Fitting a minibinder to a helix-turn-helix protein

We start with a glycine. It sits in a short loop between two helices of our target, a helix-turn-helix protein from Hyphomicrobiales, and with no side chain it leaves the backbone there open to a partner.

Here is the target: MPKSLYTERHKAIAAMIAKTRRDNGFTQVHVAESMGGGWSQPIIASIERGGRRLDLVELIKLADIIQLDLHELIDHLRTIPDE

And here is our starting minibinder, 94 residues long: DFDVKDAKELIAKLKKPLARFEKKAAEAKAAGDKKRMKELIEAVDDTNYLIATLESMIKSAEAKGSGGGFSEAEKAEVAKQHKKVQKAVKKLLN

Structure prediction before any mutation:
């Protein structure tokens, strides 16, 4: 099995972030600026490709910025096997 | 034949279509044209990513004393990203 960054749940988080951000009209640069120091457009791009882990605090802040419903995210992830 | 001077010139040339994509994205959002807004947001993302790639390549090359040039992998990646941006310019900016 590849590293944990390639699990189906990690891919789903990345895809849902990208879709929600675009659906709500936010650019990657805007999101990076809203996240604050240490964040850049390439970092957001890497997250959206499943190439960078998000801890829970980062995920909550990012979800607030892009208007992603965390309950919907969690419900979706629970439909994906954790094997 | 694609060198640091070419990369800097390309960054400068990308700023005009970037600004046009941004303006049109805001206009599409205000008009409620969600499909067009999303296409323009993606074009902004792709353009900024190309600029960031070029800036990273320039920084690396200048740290080596500018005699190193760009690798074949770097040049291929720029070409791929640039083609994507050019397609967006043609489709979205006429």
């Amino acid at each position: 099995m590849p590293k944990s960054l390639y699990t189906e749940r990690h891919k789903a988080i990345a895809a849902m972030i990208a879709k929600t951000r675009r659906d709500n009209g936010f650019t990657q640069v805007h999101v990076a600026e809203s996240m604050g120091g240490g964040w850049s457009q390439p970092i957001i791009a890497s997250i959206e490709r499943g190439g960078r882990r998000l801890d829970l605090v980062e995920l909550i802040k990012l979800a607030d910025i892009i208007q992603l419903d965390l309950h919907e995210l969690i419900d979706h992830l629970r439909t994906i096997p954790d094997e | 034949d694609f060198d640091v001077k070419d990369a800097k010139e390309l960054i400068a040339k990308l700023k005009k279509p970037l600004a046009r994509f941004e303006k049109k994205a805001a206009e599409a959002k205000a008009a409620g044209d969600k499909k067009r807004m999303k296409e323009l947001i993606e074009a902004v993302d792709d353009t900024n990513y190309l600029i960031a790639t070029l800036e990273s390549m320039i920084k690396s090359a200048e740290a080596k004393g500018s005699g190193g040039g760009f690798s074949e992998a770097e040049k291929a990646e720029v070409a791929k990203q640039h083609k994507k941006v050019q397609k967006a310019v043609k489709k979205l900016l006429n």

The glycine is the target's G25, followed in the loop by F26 and T27. The binder lays its second helix across this loop and the helices on either side. Every structure and binding outcome we discuss is computed, and none comes from a measurement. Each step edits the best design so far, the incumbent, and is compared with it.

1. We begin with K38I. The binder's K38 lies against the target's R22 and D23 and forms a salt bridge with D23. The predicted effect on affinity is strongly detrimental. The variant has no reliable placement on the target. Isoleucine is shorter and uncharged, so losing the salt bridge is a plausible cause.

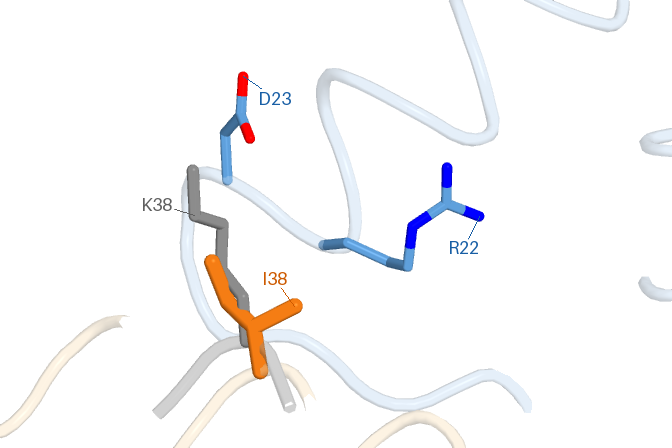
K38I beside the target's R22 and D23, with the old side chain gray, the new one orange and target residues blue. Throughout, dashed lines are the polar contacts of just the one model drawn; the text counts only contacts that most of the models share.

2. Next is I41E, at an isoleucine that rests on the target's G25 and T27. We examine modelled binding, and the result is a large loss relative to the incumbent. No convincing complex emerges. Glutamate probably pays heavily for shedding water where a hydrocarbon side chain covers the loop.

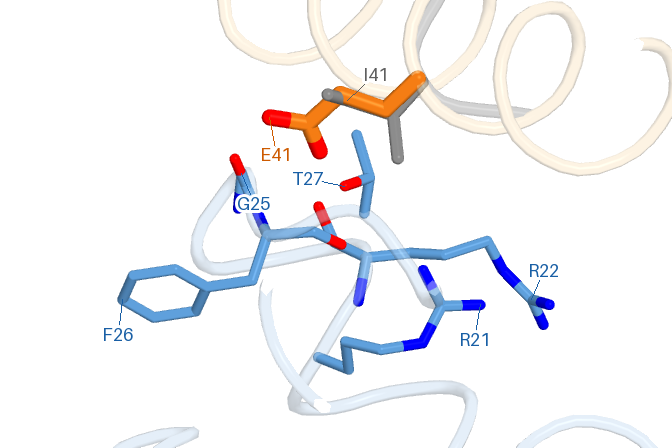
I41E laid onto the earlier design's pose, with the target's R21, R22 and G25 to T27.

3. Now take D45E. This aspartate forms a salt bridge with the target's R21, touches Q28 and hydrogen-bonds to its backbone, while its own backbone bonds to Q41. With this edit, predicted affinity falls sharply. The binding arrangement becomes uncertain. The charge is unchanged, so the extra methylene presumably puts the carboxylate out of register.

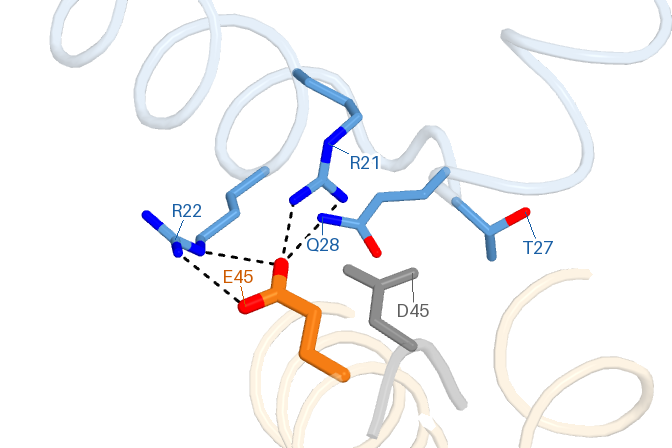
D45E with the target's R21, R22, T27 and Q28.

4. K38R returns to the lysine that meets the target's R22 and D23. Its computed effect on affinity is severely detrimental, and no dependable complex is found. Positive charge alone is evidently insufficient. Since isoleucine also fares badly, the spot may need lysine's slim chain and compact charged tip together.

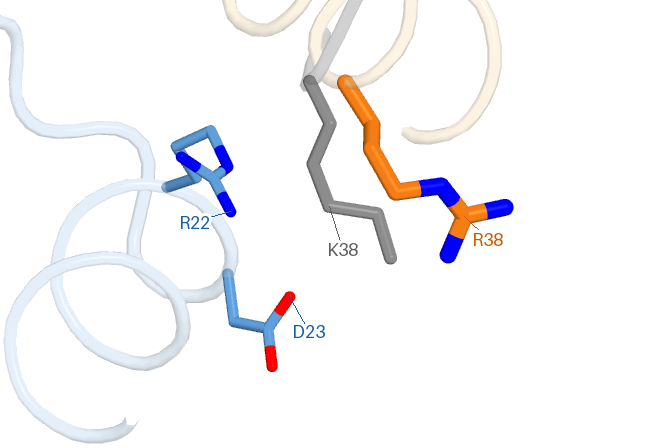
K38R beside the target's R22 and D23.

5. M37Y replaces a methionine that touches the target's G25. For predicted binding, the result is a heavy loss against the incumbent. We get no trustworthy pose to inspect, but a rigid ring may be unable to settle where a flexible methionine can.

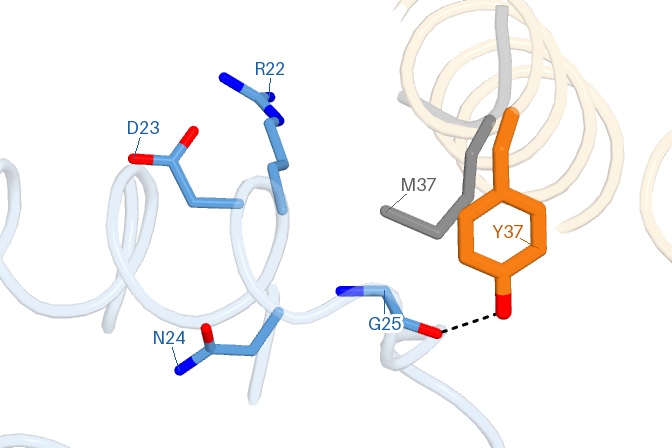
M37Y with the target's R22, D23, N24 and G25.

6. D45N changes the aspartate that links the target's R21 and Q28. In this event, affinity is expected to decrease greatly. The binder's position is left unresolved. Asparagine keeps nearly the same shape but cannot make a salt bridge, which suggests that charge matters here as well as length.

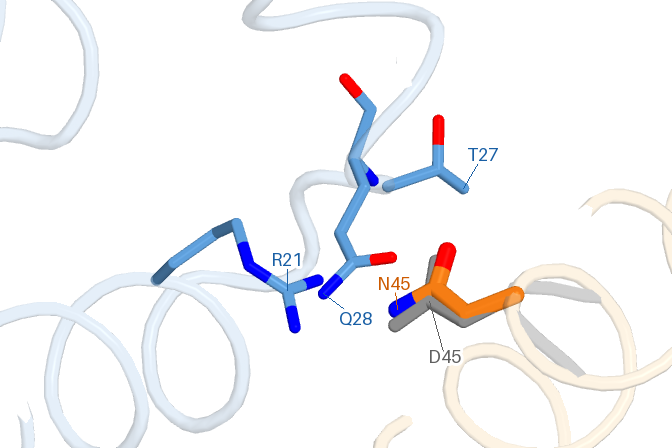
D45N laid onto the earlier design's pose, with the target's R21, T27 and Q28.

7. D45Q edits that same partner of the target's R21 and Q28. The predicted effect is highly detrimental, again without a credible complex. Glutamine is both longer and neutral, so it fits our inference that this position wants a short acid.

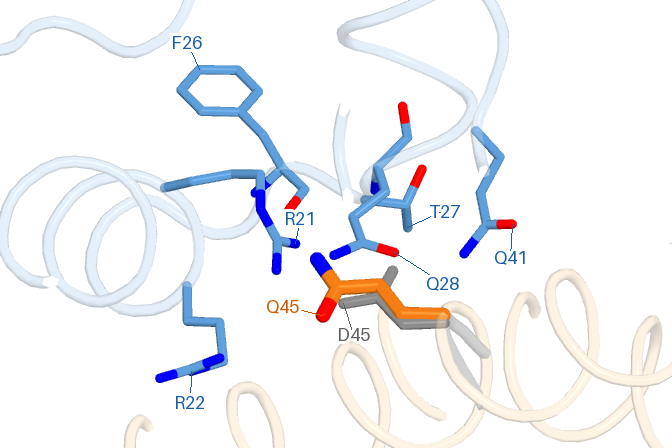
D45Q laid onto the earlier design's pose, with the target's R21, R22, F26, T27, Q28 and Q41.

8. A25F takes us to the binder's first helix, where the alanine has no steady contact with the target. Modelled binding shows a gain over the incumbent, and we carry the edit forward. The new ring lies on the target's G25, probably covering backbone that alanine cannot reach. The binder's I41 adds contacts with R22 and F26, and its Y49 makes a backbone hydrogen bond to Q41. Meanwhile K38 loses touch with R22, and N48 with Q41, so the gain may partly reflect a resettled interface.

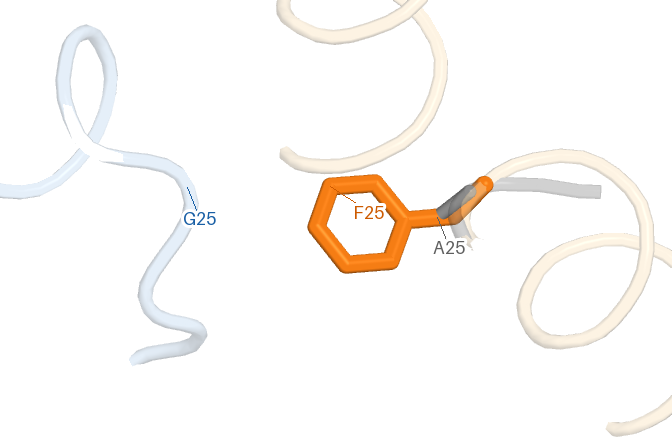
A25F with the target's G25.

9. I41V trims the isoleucine, which now touches the target's R22, G25, F26 and T27. Affinity is predicted to stay about where it is, and we keep the incumbent. Valine holds R22 and T27 while letting go of G25 and F26. A compact, branched hydrocarbon seems to be enough here.

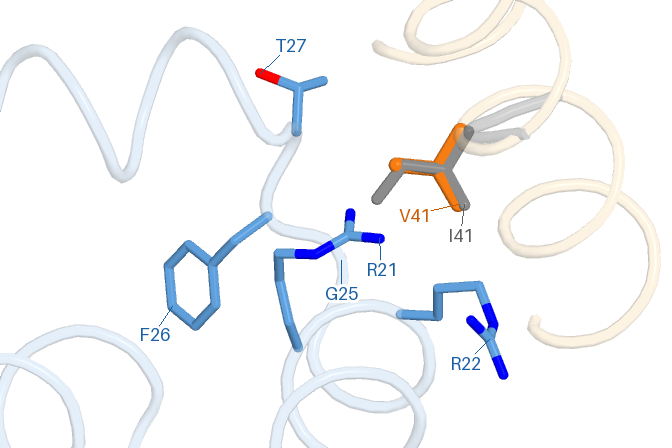
I41V with the target's R21, R22 and G25 to T27.

10. E39K reverses a charge on the second helix, at a glutamate with no lasting target contact. The expected effect on affinity is beneficial, and this becomes the incumbent. The lysine makes no steady contact either, although the binder's F25 now reaches T27 and K38 regains R22. Direct contacts don't explain the gain; a shift in the binder's own charge balance is one possibility.

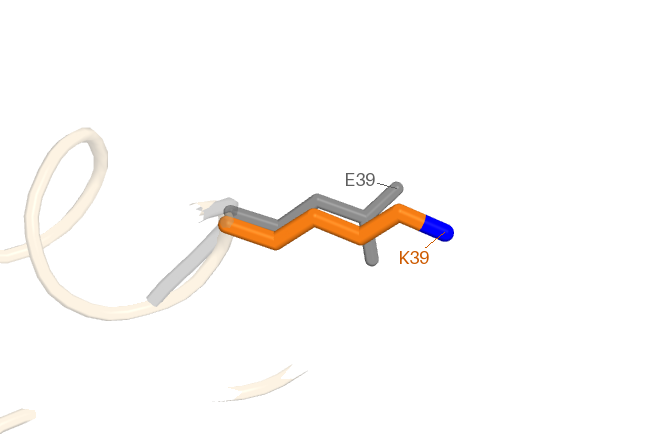
E39K, with no target residue close enough to draw.

11. E42D shortens a glutamate that only grazes the target's R22. In computed binding, the result is a gain over the incumbent, so D42 stays. The aspartate forms a salt bridge with R22. Both acids carry the same charge, so the shorter one likely holds it in a better place.

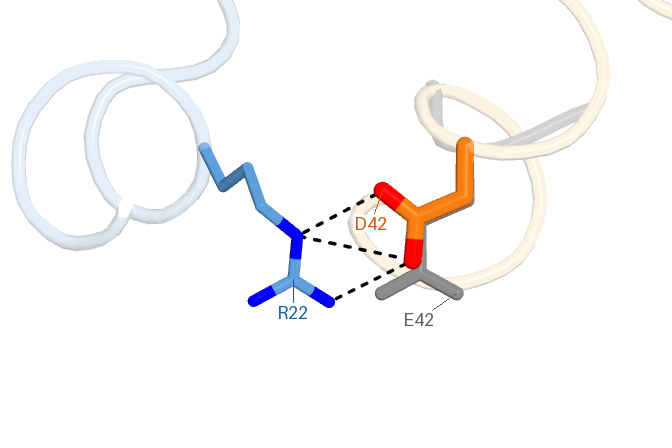
E42D with the target's R22.

12. F25R replaces the binder's ring that covers the target's G25 and T27. With this edit, modelled affinity decreases. Arginine only brushes G25, T27 and H30. The binder's K29, which in the incumbent touches G25 and hydrogen-bonds to its backbone, loses both contacts, and I41 leaves T27. A flat, nonpolar face appears to suit the loop better than a long, charged chain.

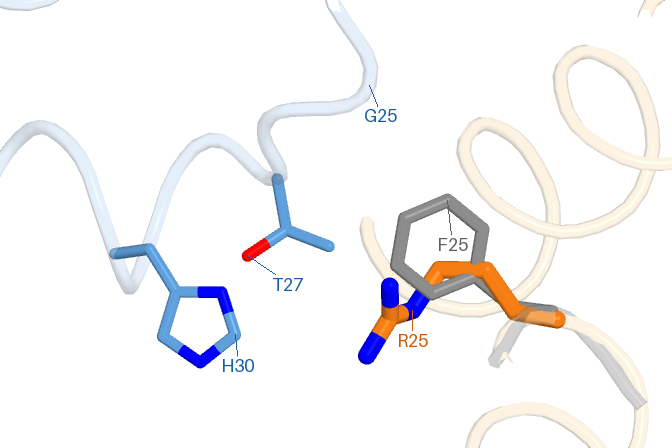
F25R with the target's G25, T27 and H30.

13. V44L enlarges a valine that sits against the target's T27. The predicted effect on affinity is detrimental. Leucine still touches T27, but the binder's F25 no longer does, and K29 loses both its links to G25. The extra bulk may nudge the first helix away from the loop.

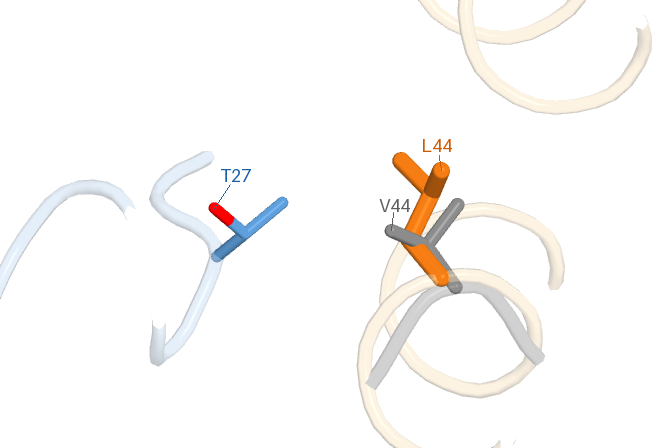
V44L with the target's T27.

14. N48M changes an asparagine that contacts the target's V29. Predicted binding shows a large loss relative to the incumbent. Methionine meets Q41 instead, and the binder's Y49 picks up the target's R49. Farther away, K29 and M37 stop resting on G25, and K38 on R22. The longer side chain seems to tip the binder, trading its grip on the loop for contacts at the other end.

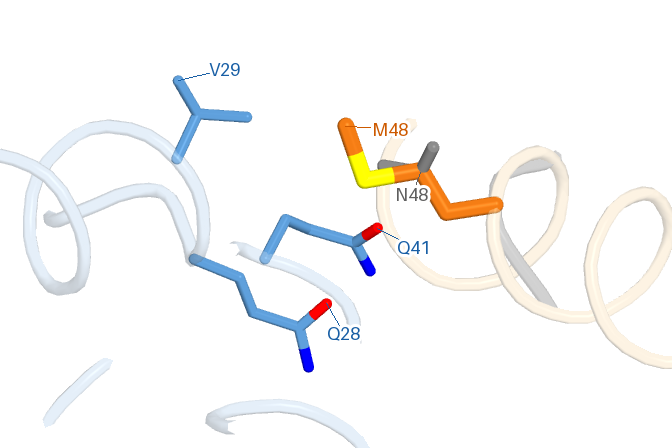
N48M with the target's Q28, V29 and Q41, the old binder laid onto the new pose.

15. V44N puts an amide in place of the valine against the target's T27. Affinity is expected to drop steeply. Asparagine hardly reaches T27, and the binder's K29 and M37 both come away from G25. Taken with leucine, this suggests that the position needs to be both small and nonpolar.

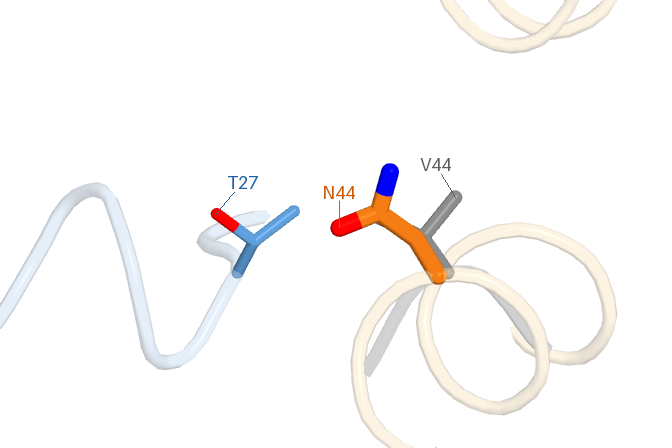
V44N with the target's T27.

16. I41W edits the isoleucine lying across the target's R22, G25, F26 and T27. The computed effect on affinity is strongly detrimental. Tryptophan keeps all four contacts and adds a hydrogen bond to the backbone of F26. However, the binder's F25 loses G25 and T27, and K29 moves its hydrogen bond from the backbone of G25 to that of D23. The big ring probably displaces its neighbours, costing more than its new bond returns.

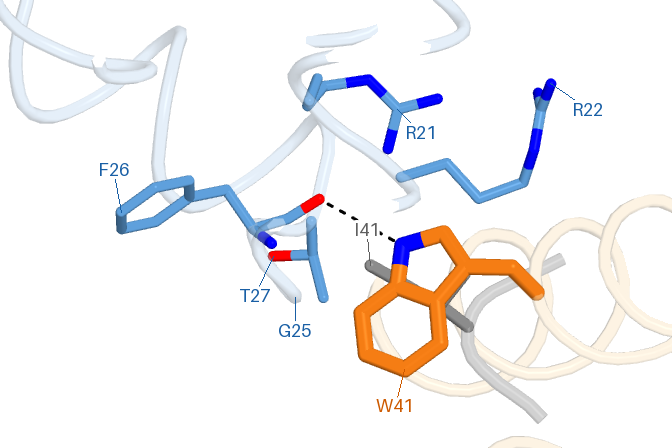
I41W with the target's R21, R22 and G25 to T27.

Our best design overall is the incumbent from step 11, carrying A25F/E39K/E42D. It is predicted to bind far better than the start, and its interface is modelled with confidence.

Here is its sequence: DFDVKDAKELIAKLKKPLARFEKKFAEAKAAGDKKRMKKLIDAVDDTNYLIATLESMIKSAEAKGSGGGFSEAEKAEVAKQHKKVQKAVKKLLN

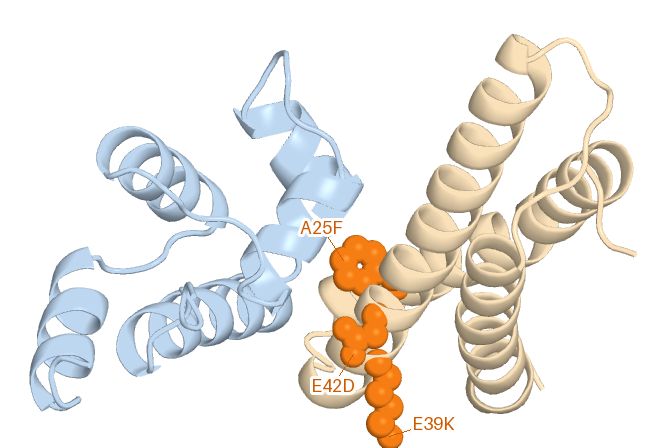
The whole final complex, with the target pale blue, the binder pale orange and the side chains that differ from the start as orange spheres.

So what does this target want? The predictions favor a close, largely nonpolar cover over its loop from G25 to T27. On the binder, that means an aromatic ring at 25, methionine at 37, isoleucine or valine at 41 and valine at 44, with K29 bonding to the exposed glycine backbone.

Beside that cover, they favor charges of the right length: lysine at 38 for the target's D23, aspartate at 42 for R22 and aspartate at 45 for R21 and the backbone of Q28. Lysine at 39 helps without a steady contact. Farther along, asparagine at 48 meets the target's V29, while the binder's Y49 and A52, both untested, rest around P42.

What the predictions discourage is bulky replacements at 37, 41, 44 and 48, charged or polar ones at 25, 41 and 44, and even conservative swaps at 38 and 45. Above all, they warn against buying a new contact at the price of the binder's hold on the glycine loop.